The target is an Lrp/AsnC ligand binding domain-containing protein from Lentibacter.

Target sequence: MSDCVFVQLRCKPGTTYKVAEALVMKELHSELYSTSGEWDLLLKVYVPKGEDIGKFINDQLLDVVDIERSLTTLTFKVF

Starting antibody Fv, with VH and VL each numbered sequentially: VH: EVQLVESGAEVKKPGSSVKVSCKASGGDFKDDYITWVRQAPGQGLEWVGGFIIFFGRTNYAQKFQGRVTITADESTSTAYMELTSLTSEDTAVYYCARSSLHYLRKLDPWGQGTLVTVSS VL: DIQLTQSPSSLSASVGDRVTITCQASQDIIIILNWYQQKPGKAPNLLIYDASTLQTGVPSRFRGSGSGTDFTFTISSLQPEDIATYYCQQALRFSITFGQGTRLEIK

In silico complex, binder last:
Amino acid sequence: MSDCVFVQLRCKPGTTYKVAEALVMKELHSELYSTSGEWDLLLKVYVPKGEDIGKFINDQLLDVVDIERSLTTLTFKVF
Amino acid sequence: EVQLVESGAEVKKPGSSVKVSCKASGGDFKDDYITWVRQAPGQGLEWVGGFIIFFGRTNYAQKFQGRVTITADESTSTAYMELTSLTSEDTAVYYCARSSLHYLRKLDPWGQGTLVTVSS
Amino acid sequence: DIQLTQSPSSLSASVGDRVTITCQASQDIIIILNWYQQKPGKAPNLLIYDASTLQTGVPSRFRGSGSGTDFTFTISSLQPEDIATYYCQQALRFSITFGQGTRLEIK
Repeated sequence: MSDCVFVQLRCKPGTTYKVAEALVMKELHSELYSTSGEWDLLLKVYVPKGEDIGKFINDQLLDVVDIERSLTTLTFKVF
Repeated sequence: EVQLVESGAEVKKPGSSVKVSCKASGGDFKDDYITWVRQAPGQGLEWVGGFIIFFGRTNYAQKFQGRVTITADESTSTAYMELTSLTSEDTAVYYCARSSLHYLRKLDPWGQGTLVTVSS
Repeated sequence: DIQLTQSPSSLSASVGDRVTITCQASQDIIIILNWYQQKPGKAPNLLIYDASTLQTGVPSRFRGSGSGTDFTFTISSLQPEDIATYYCQQALRFSITFGQGTRLEIK
């Protein structure tokens, strides 16, 4: 399993950039993009070794308002 | 390719202020995170602060809190760092450096540096 | 703040030698560590980011490795143009910190 995961977020309509600002200020991600389609934001996140990935991500997102859904995608091999 | 060009060298007296400019070209300035790093003669690199232009958010090193102000002018694609109450310990080369908003982890490119000399 | 300690503070080596510099962080920074080269009178220049990823245009003799708190920078075959001071830098937090630097000279 690689050192990073990807997190996709669906935000309440009209709030995507406010959510993005909050995420930048939390210093959670190494990369952040706004995206088209079903999801509004895509984050690349490095998770510290020994952390429960789901708990780590959820704890970081807990106080960010206007996130409606999140999807965490684990990664295995980097090419 | 983004390029950063800083203002010229300055000689200041103790107790005064200096404002260094950093003009960006070759990219979309709104997407920049502009960071200021200084280097005293013969010394290492020391982070001063930065400005996330898209969100208008600043972050300053605790050592400089209350003395430094970092601003940006989108119409001229220029960032500024103002340092007040100067002492001889503020003599240094002041660099601006850039990160993109979507990837905050690396500083590339750097400006050429601005020598600020504070002498009594 | 996250403190970074480089070793050694300075070194001399011959052209063709393998050069190794280490950087130790005061806390776990995962892989969020960069390496810079600063030649005399010039701004720092990014060589490696995220511990091991070579910046575009950087010669392959430069290599980085490590994770957590212990990181290594290696020049596989030292060239005359590699005379510089080398800095590690953590980017896990906005409050960026740098190692104290390692001055590299050619014998």

All structures and binding effects described here are computed, and none has been tested experimentally.

## Variant 1

VL I30W is predicted to destabilize the complex. In CDR-L1 of the template, the best design so far, VL I30 rests against target Y46, V47 and P48. The variant has no reliable pose, so crowding by the larger indole is only a possible explanation.

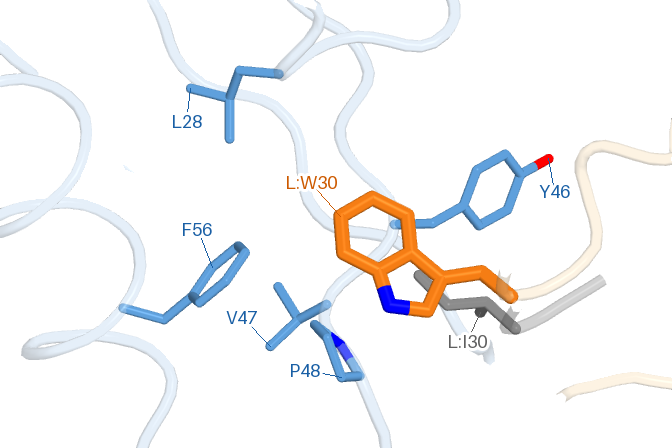
VL I30W near target Y46, V47 and P48, with the old side chain gray, the new one orange and target residues blue. Dashes in these pictures mark polar contacts in a single prediction; only those that persist from model to model count as bonds in the text.

## Variant 2

VL I31N+R93N is predicted to be harmful. VL I31 lies against target Y46, and VL R93 in CDR-L3 forms a salt bridge with target E27. Asparagine supplies neither the hydrophobic surface nor the charge, but without a dependable model neither loss can be singled out.

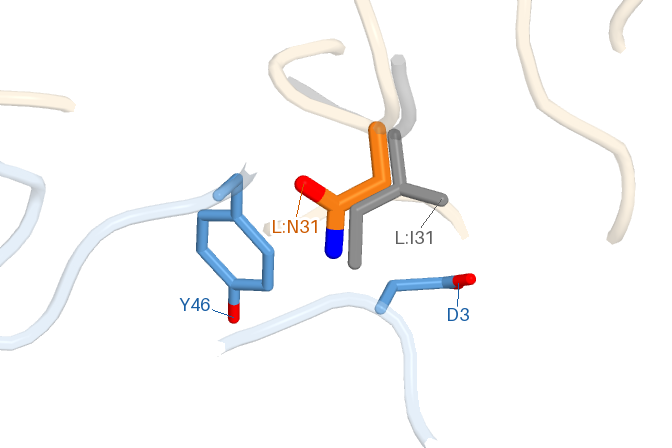
VL I31N near target D3 and Y46, with the variant superimposed on the template's pose.

## Variant 3

VH R57W+L104F with VL L92F leaves predicted stability about unchanged. In CDR-H2, VH W57 keeps the contact with target M25 but gives up the salt bridge to target E21. VH F104 in CDR-H3 gains packing against target H29, which may compensate, while VL F92 only grazes target E27, as leucine did.

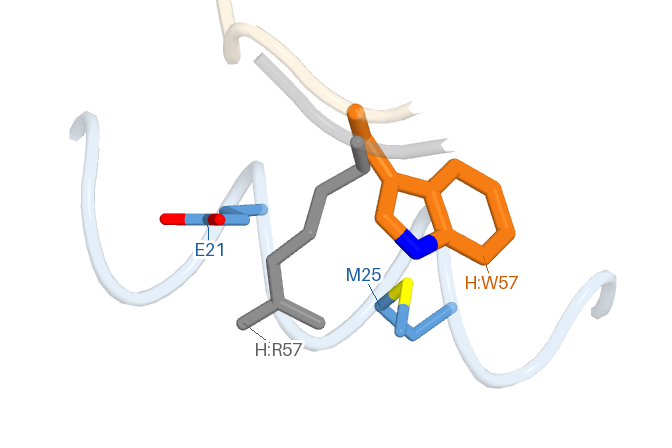
VH R57W beside target E21 and M25.

## Variant 4

The prediction for VH R105G with VL I31V+R93D is a less stable complex. The mutations remove a slight VH R105 contact with target H29, shorten the VL side chain against target Y46, and put an acid where VL R93 paired with target E27. Charge repulsion is plausible, although the pose is too uncertain to show it.

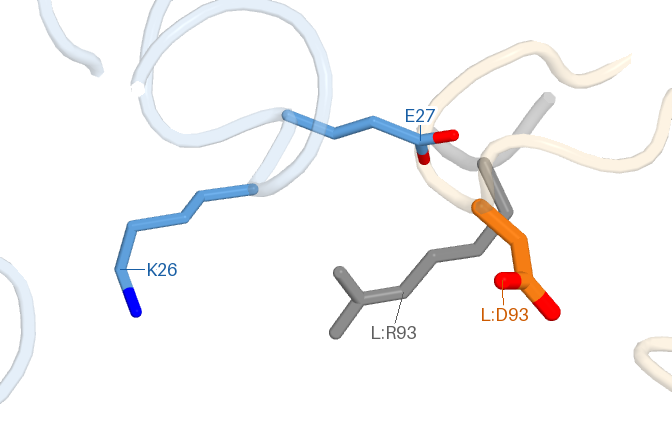
VL R93D near target K26 and E27.

## Variant 5

VH L101I+R105K is predicted to be harmless, with no clear gain. Neither residue at VH 101 contacts the target steadily, and VH 105 trades a glancing contact with target H29 for one with target E27. Such conservative changes appear to matter little in this template.

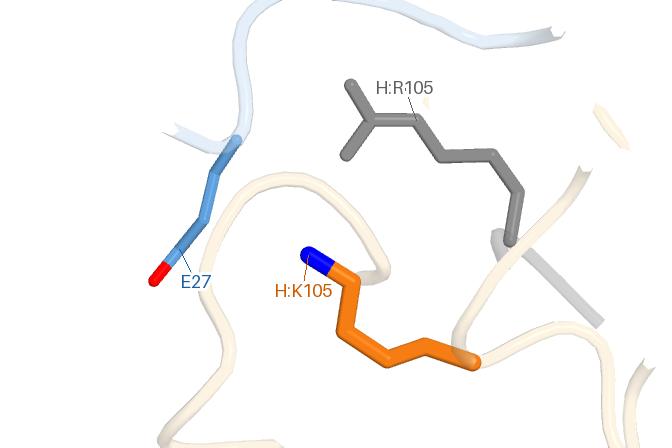
VH R105K near target E27, with the template superimposed on the variant's pose.

## Variant 6

For VH Y103K+R105K, the predicted effect is neutral. VH Y103 lies against target strand residues S30 and E31, whereas lysine retains only the E31 contact. VH K105 brushes target E27, and VH R57 adds packing against target E21, perhaps offsetting the loss.

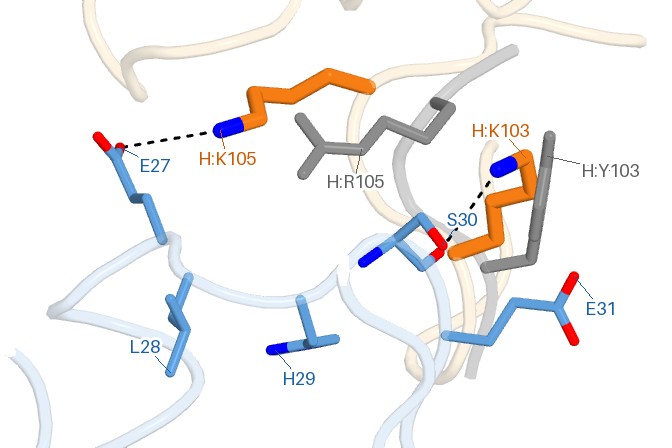
VH Y103K+R105K beside target residues E27 to E31.

## Variant 7

VH L101I with VL I32Y+F94T is predicted to stabilize the complex and becomes the template. VL Y32 extends the contact from target Y46 to S30. VL T94 gives up phenylalanine's packing against target V24 but keeps the backbone hydrogen bond to target E27 and adds one through its hydroxyl.

VH R105 also gains a hydrogen bond to the target E27 backbone. Since VH I101 still makes no steady contact, the VL mutations are the likelier contributors, though neither is isolated.

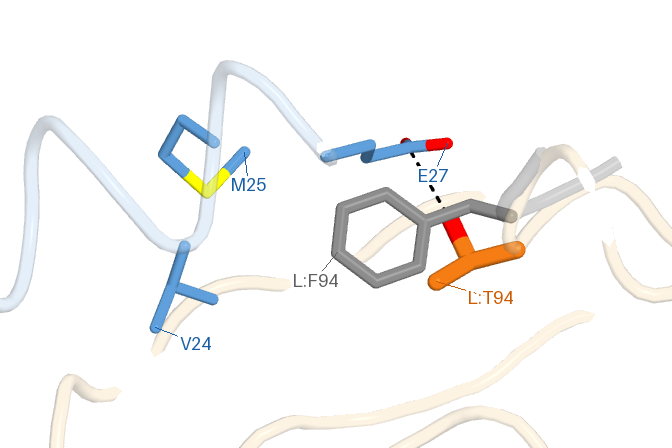
VL F94T near target V24, M25 and E27.

## Variant 8

A harmful effect is predicted for VH R105Y with VL I31L+Y32F. VH R105 hydrogen-bonds to the backbone of target E27 and H29 and contacts S30, whereas tyrosine only skims E27. Both VL replacements preserve their packing, but the main-chain hydrogen bond between VH H102 and target L32 disappears. Weaker polar anchoring of CDR-H3 may explain the decline.

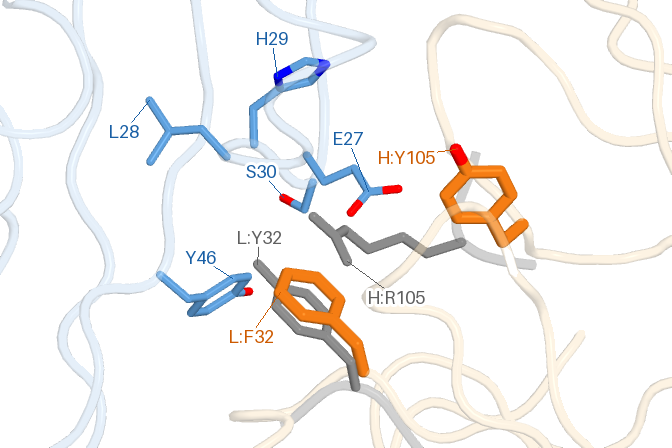
VL Y32F and VH R105Y near target E27 to S30 and Y46.

## Variant 9

VH L104P+R105K is predicted to be helpful, and both mutations are carried forward. VH L104 made only marginal contact with target V24 and S30, while proline settles against target H29. VH K105 keeps the bond to the target E27 backbone and packs against H29 instead of bonding to it. Both VH 103 and VH 105 lose contact with target S30.

Proline may hold CDR-H3 in a suitable shape, but the pair is not separated in this template.

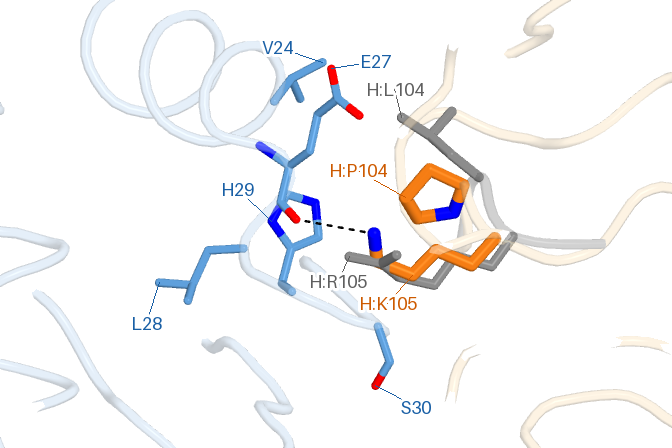
VH L104P+R105K near target V24 and E27 to S30.

## Variant 10

VH T58A+K105R with VL S95P is predicted to destabilize the complex strongly. VH R105 forms a salt bridge with target E27 in place of lysine's backbone bond and H29 packing. VH P104 also loses target H29, and VL R93 loses its packing against target E27. VH 58 and VL 95 have no steady target contact before or after. The new ion pair apparently fails to make up for the disturbed loop contacts.

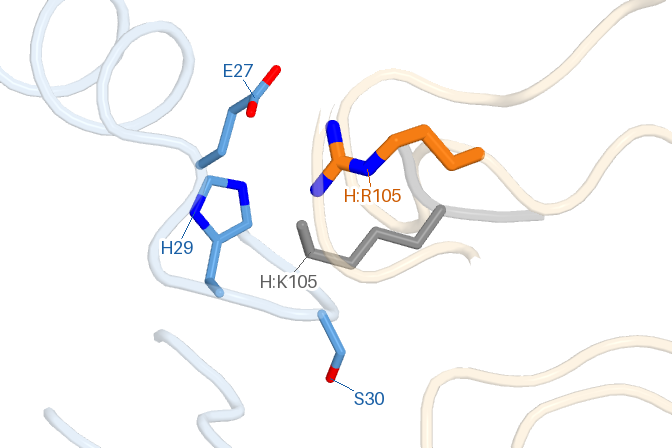
VH K105R near target E27, H29 and S30.

## Variant 11

The combination of VH R57G+Y103E and VL I30Q is predicted to be very harmful. It removes the VH side chain that engages target E21 and M25, introduces an acid near target E31, and makes the VL contact with target Y46 and P48 polar. Any of these could contribute, and no trustworthy pose emerges to distinguish them.

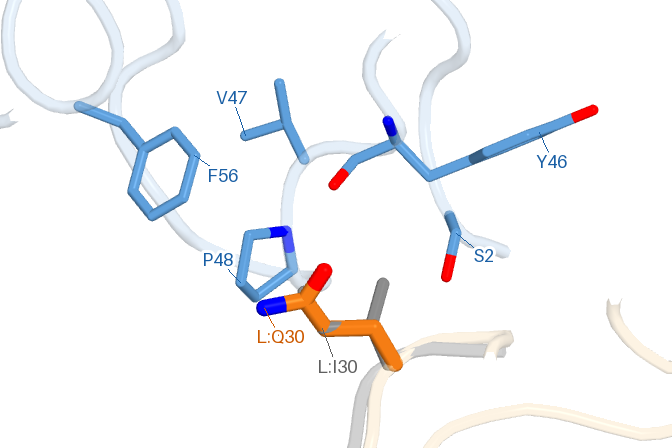
VL I30Q near target Y46, V47 and P48.

## Variant 12

Marked destabilization is predicted for VH R57L+Y103K with VL Y32F. VH L57 keeps target M25 but loses the E21 salt bridge, VH K103 scarcely reaches target E31, and VL F32 packs as tyrosine did.

VH H102, P104 and K105 also lose their respective bonds or packing with target L32, H29 and E27. Because variants 3 and 6 tolerate loss of the salt bridge and lysine at VH 103, this wider loosening of CDR-H3 seems the better explanation.

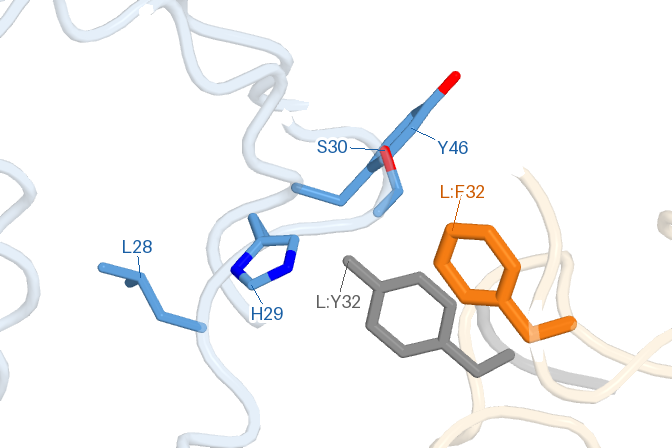
VL Y32F near target L28, H29, S30 and Y46.

## Variant 13

On its own, VL S95P is predicted to stabilize the complex, and it joins the template. Neither serine nor proline contacts the target steadily, yet VH Y103 gains packing and a hydrogen bond with target Y33. The effect is presumably indirect, perhaps through a stiffer CDR-L3. The decline in variant 10 therefore probably involves the accompanying VH mutations.

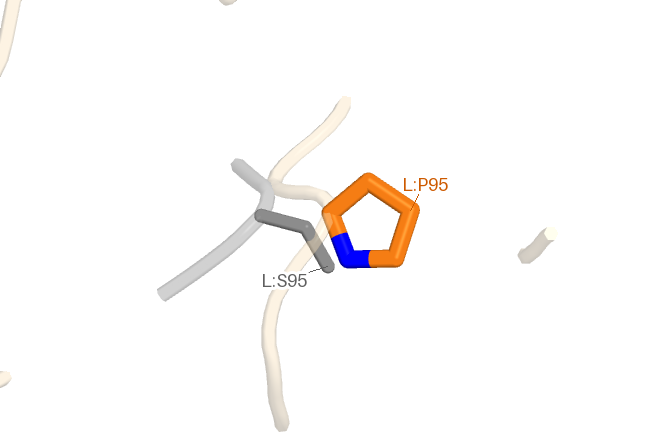
VL S95P, with no target residue close enough to be drawn.

## Variant 14

VH Y103H with VL L92D+R93K makes little predicted difference. VH H103 keeps target E31 but loses the packing and hydrogen bond with target Y33. VL D92 remains marginal to target E27, while VL K93 exchanges a faint E27 contact for a hydrogen bond to the target K26 backbone. The changes may balance, or the Y33 contacts may be dispensable.

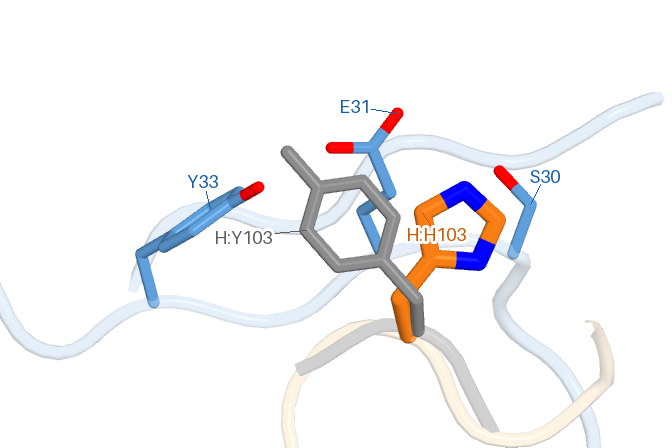
VH Y103H near target S30, E31 and Y33.

## Variant 15

VH D31E+F54L is predicted to be neither helpful nor harmful. VH 31 in CDR-H1 stays without steady target contact, and leucine replaces phenylalanine against target helix residue Y17. This site seems to accept aliphatic as well as aromatic packing.

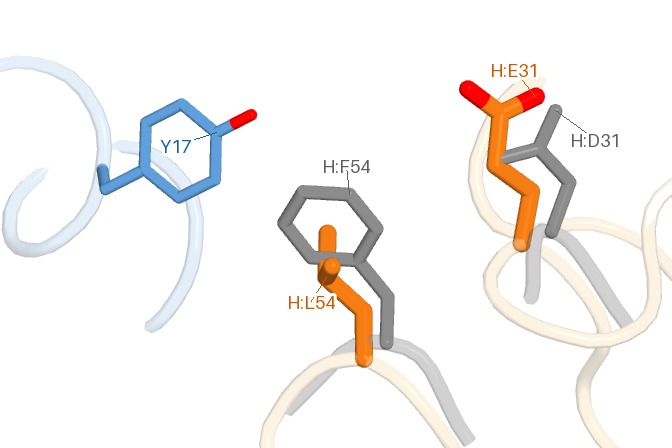
VH D31E+F54L near target Y17.

## Variant 16

With VH Y103H+P104L and VL Y32F, the complex is predicted to be far less stable. VH H103 loses target Y33, and VH L104 only brushes target H29 and V24. VL F32 keeps its packing but lacks the hydroxyl that, in this template, bonds to the target Y46 backbone. The bonds from VH H102 to target L32 and VH K105 to the target E27 backbone also break.

Every variant containing VL Y32F loses the VH H102 bond, suggesting that the tyrosine helps seat the antibody, although the mutation is never tested alone.

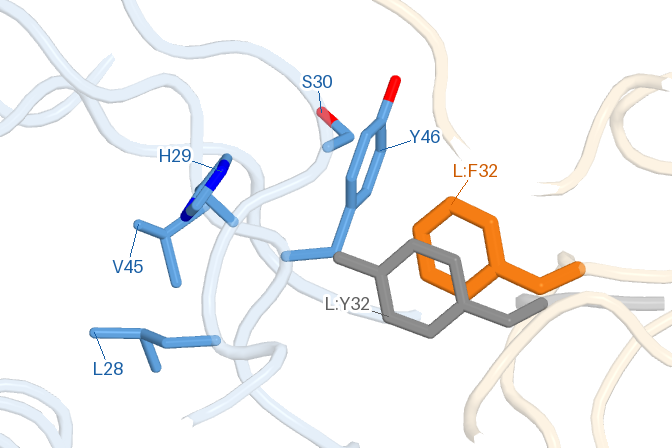
VL Y32F near target L28 to S30, V45 and Y46.

## Variant 17

VH F54L alone is predicted to be harmless but no improvement. Leucine keeps the packing against target Y17 and adds a backbone hydrogen bond to it. VH F55 gains contact with target Y17, while VH H102 loses its packing against target Y33, so gains and losses may cancel.

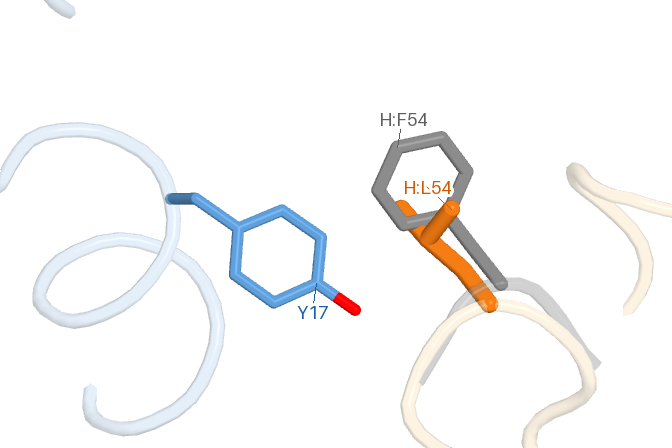
VH F54L beside target Y17.

## Final design

The best design is variant 13, carrying VH L101I+L104P+R105K and VL I32Y+F94T+S95P. Its interface is modeled with confidence, and its complex is predicted to be much more stable than the starting one.

Final sequence: VH: EVQLVESGAEVKKPGSSVKVSCKASGGDFKDDYITWVRQAPGQGLEWVGGFIIFFGRTNYAQKFQGRVTITADESTSTAYMELTSLTSEDTAVYYCARSSIHYPKKLDPWGQGTLVTVSS VL: DIQLTQSPSSLSASVGDRVTITCQASQDIIIYLNWYQQKPGKAPNLLIYDASTLQTGVPSRFRGSGSGTDFTFTISSLQPEDIATYYCQQALRTPITFGQGTRLEIK

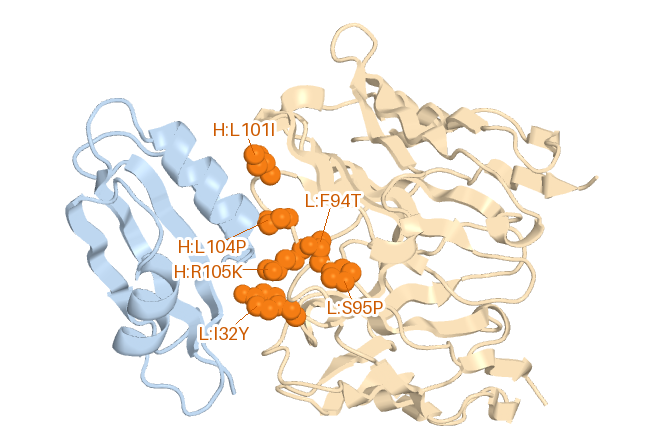
The final complex, with the target pale blue, the binder pale orange and the mutated side chains as orange spheres.

The predictions favor hydrophobic contacts on either side of a hydrogen-bonded center. VH I52, F54 and F55 cover target helix residues Y17, A20, E21 and V24, with leucine acceptable at VH 54. VH R57 adds M25 packing and an E21 salt bridge. On the other side, VL I30, I31 and Y32 surround target Y46, the tyrosine also bonding to its backbone.

In the center, the models favor main-chain pairing of VH H102 with target L32, VH Y103 against target E31 and Y33, and VH P104 against target H29. Target E27 suits a small hydroxyl side chain at VL 94 and a backbone-directed lysine at VH 105. Proline at VL 95 appears to help indirectly.

The predictions disfavor tryptophan at VL 30. Less certainly, because they occur only in combinations, they also disfavor polar residues at VL 30 or 31, phenylalanine at VL 32, acids at VL 93 or VH 103, and changes that pull CDR-H3 away from target L32, H29 and the E27 backbone.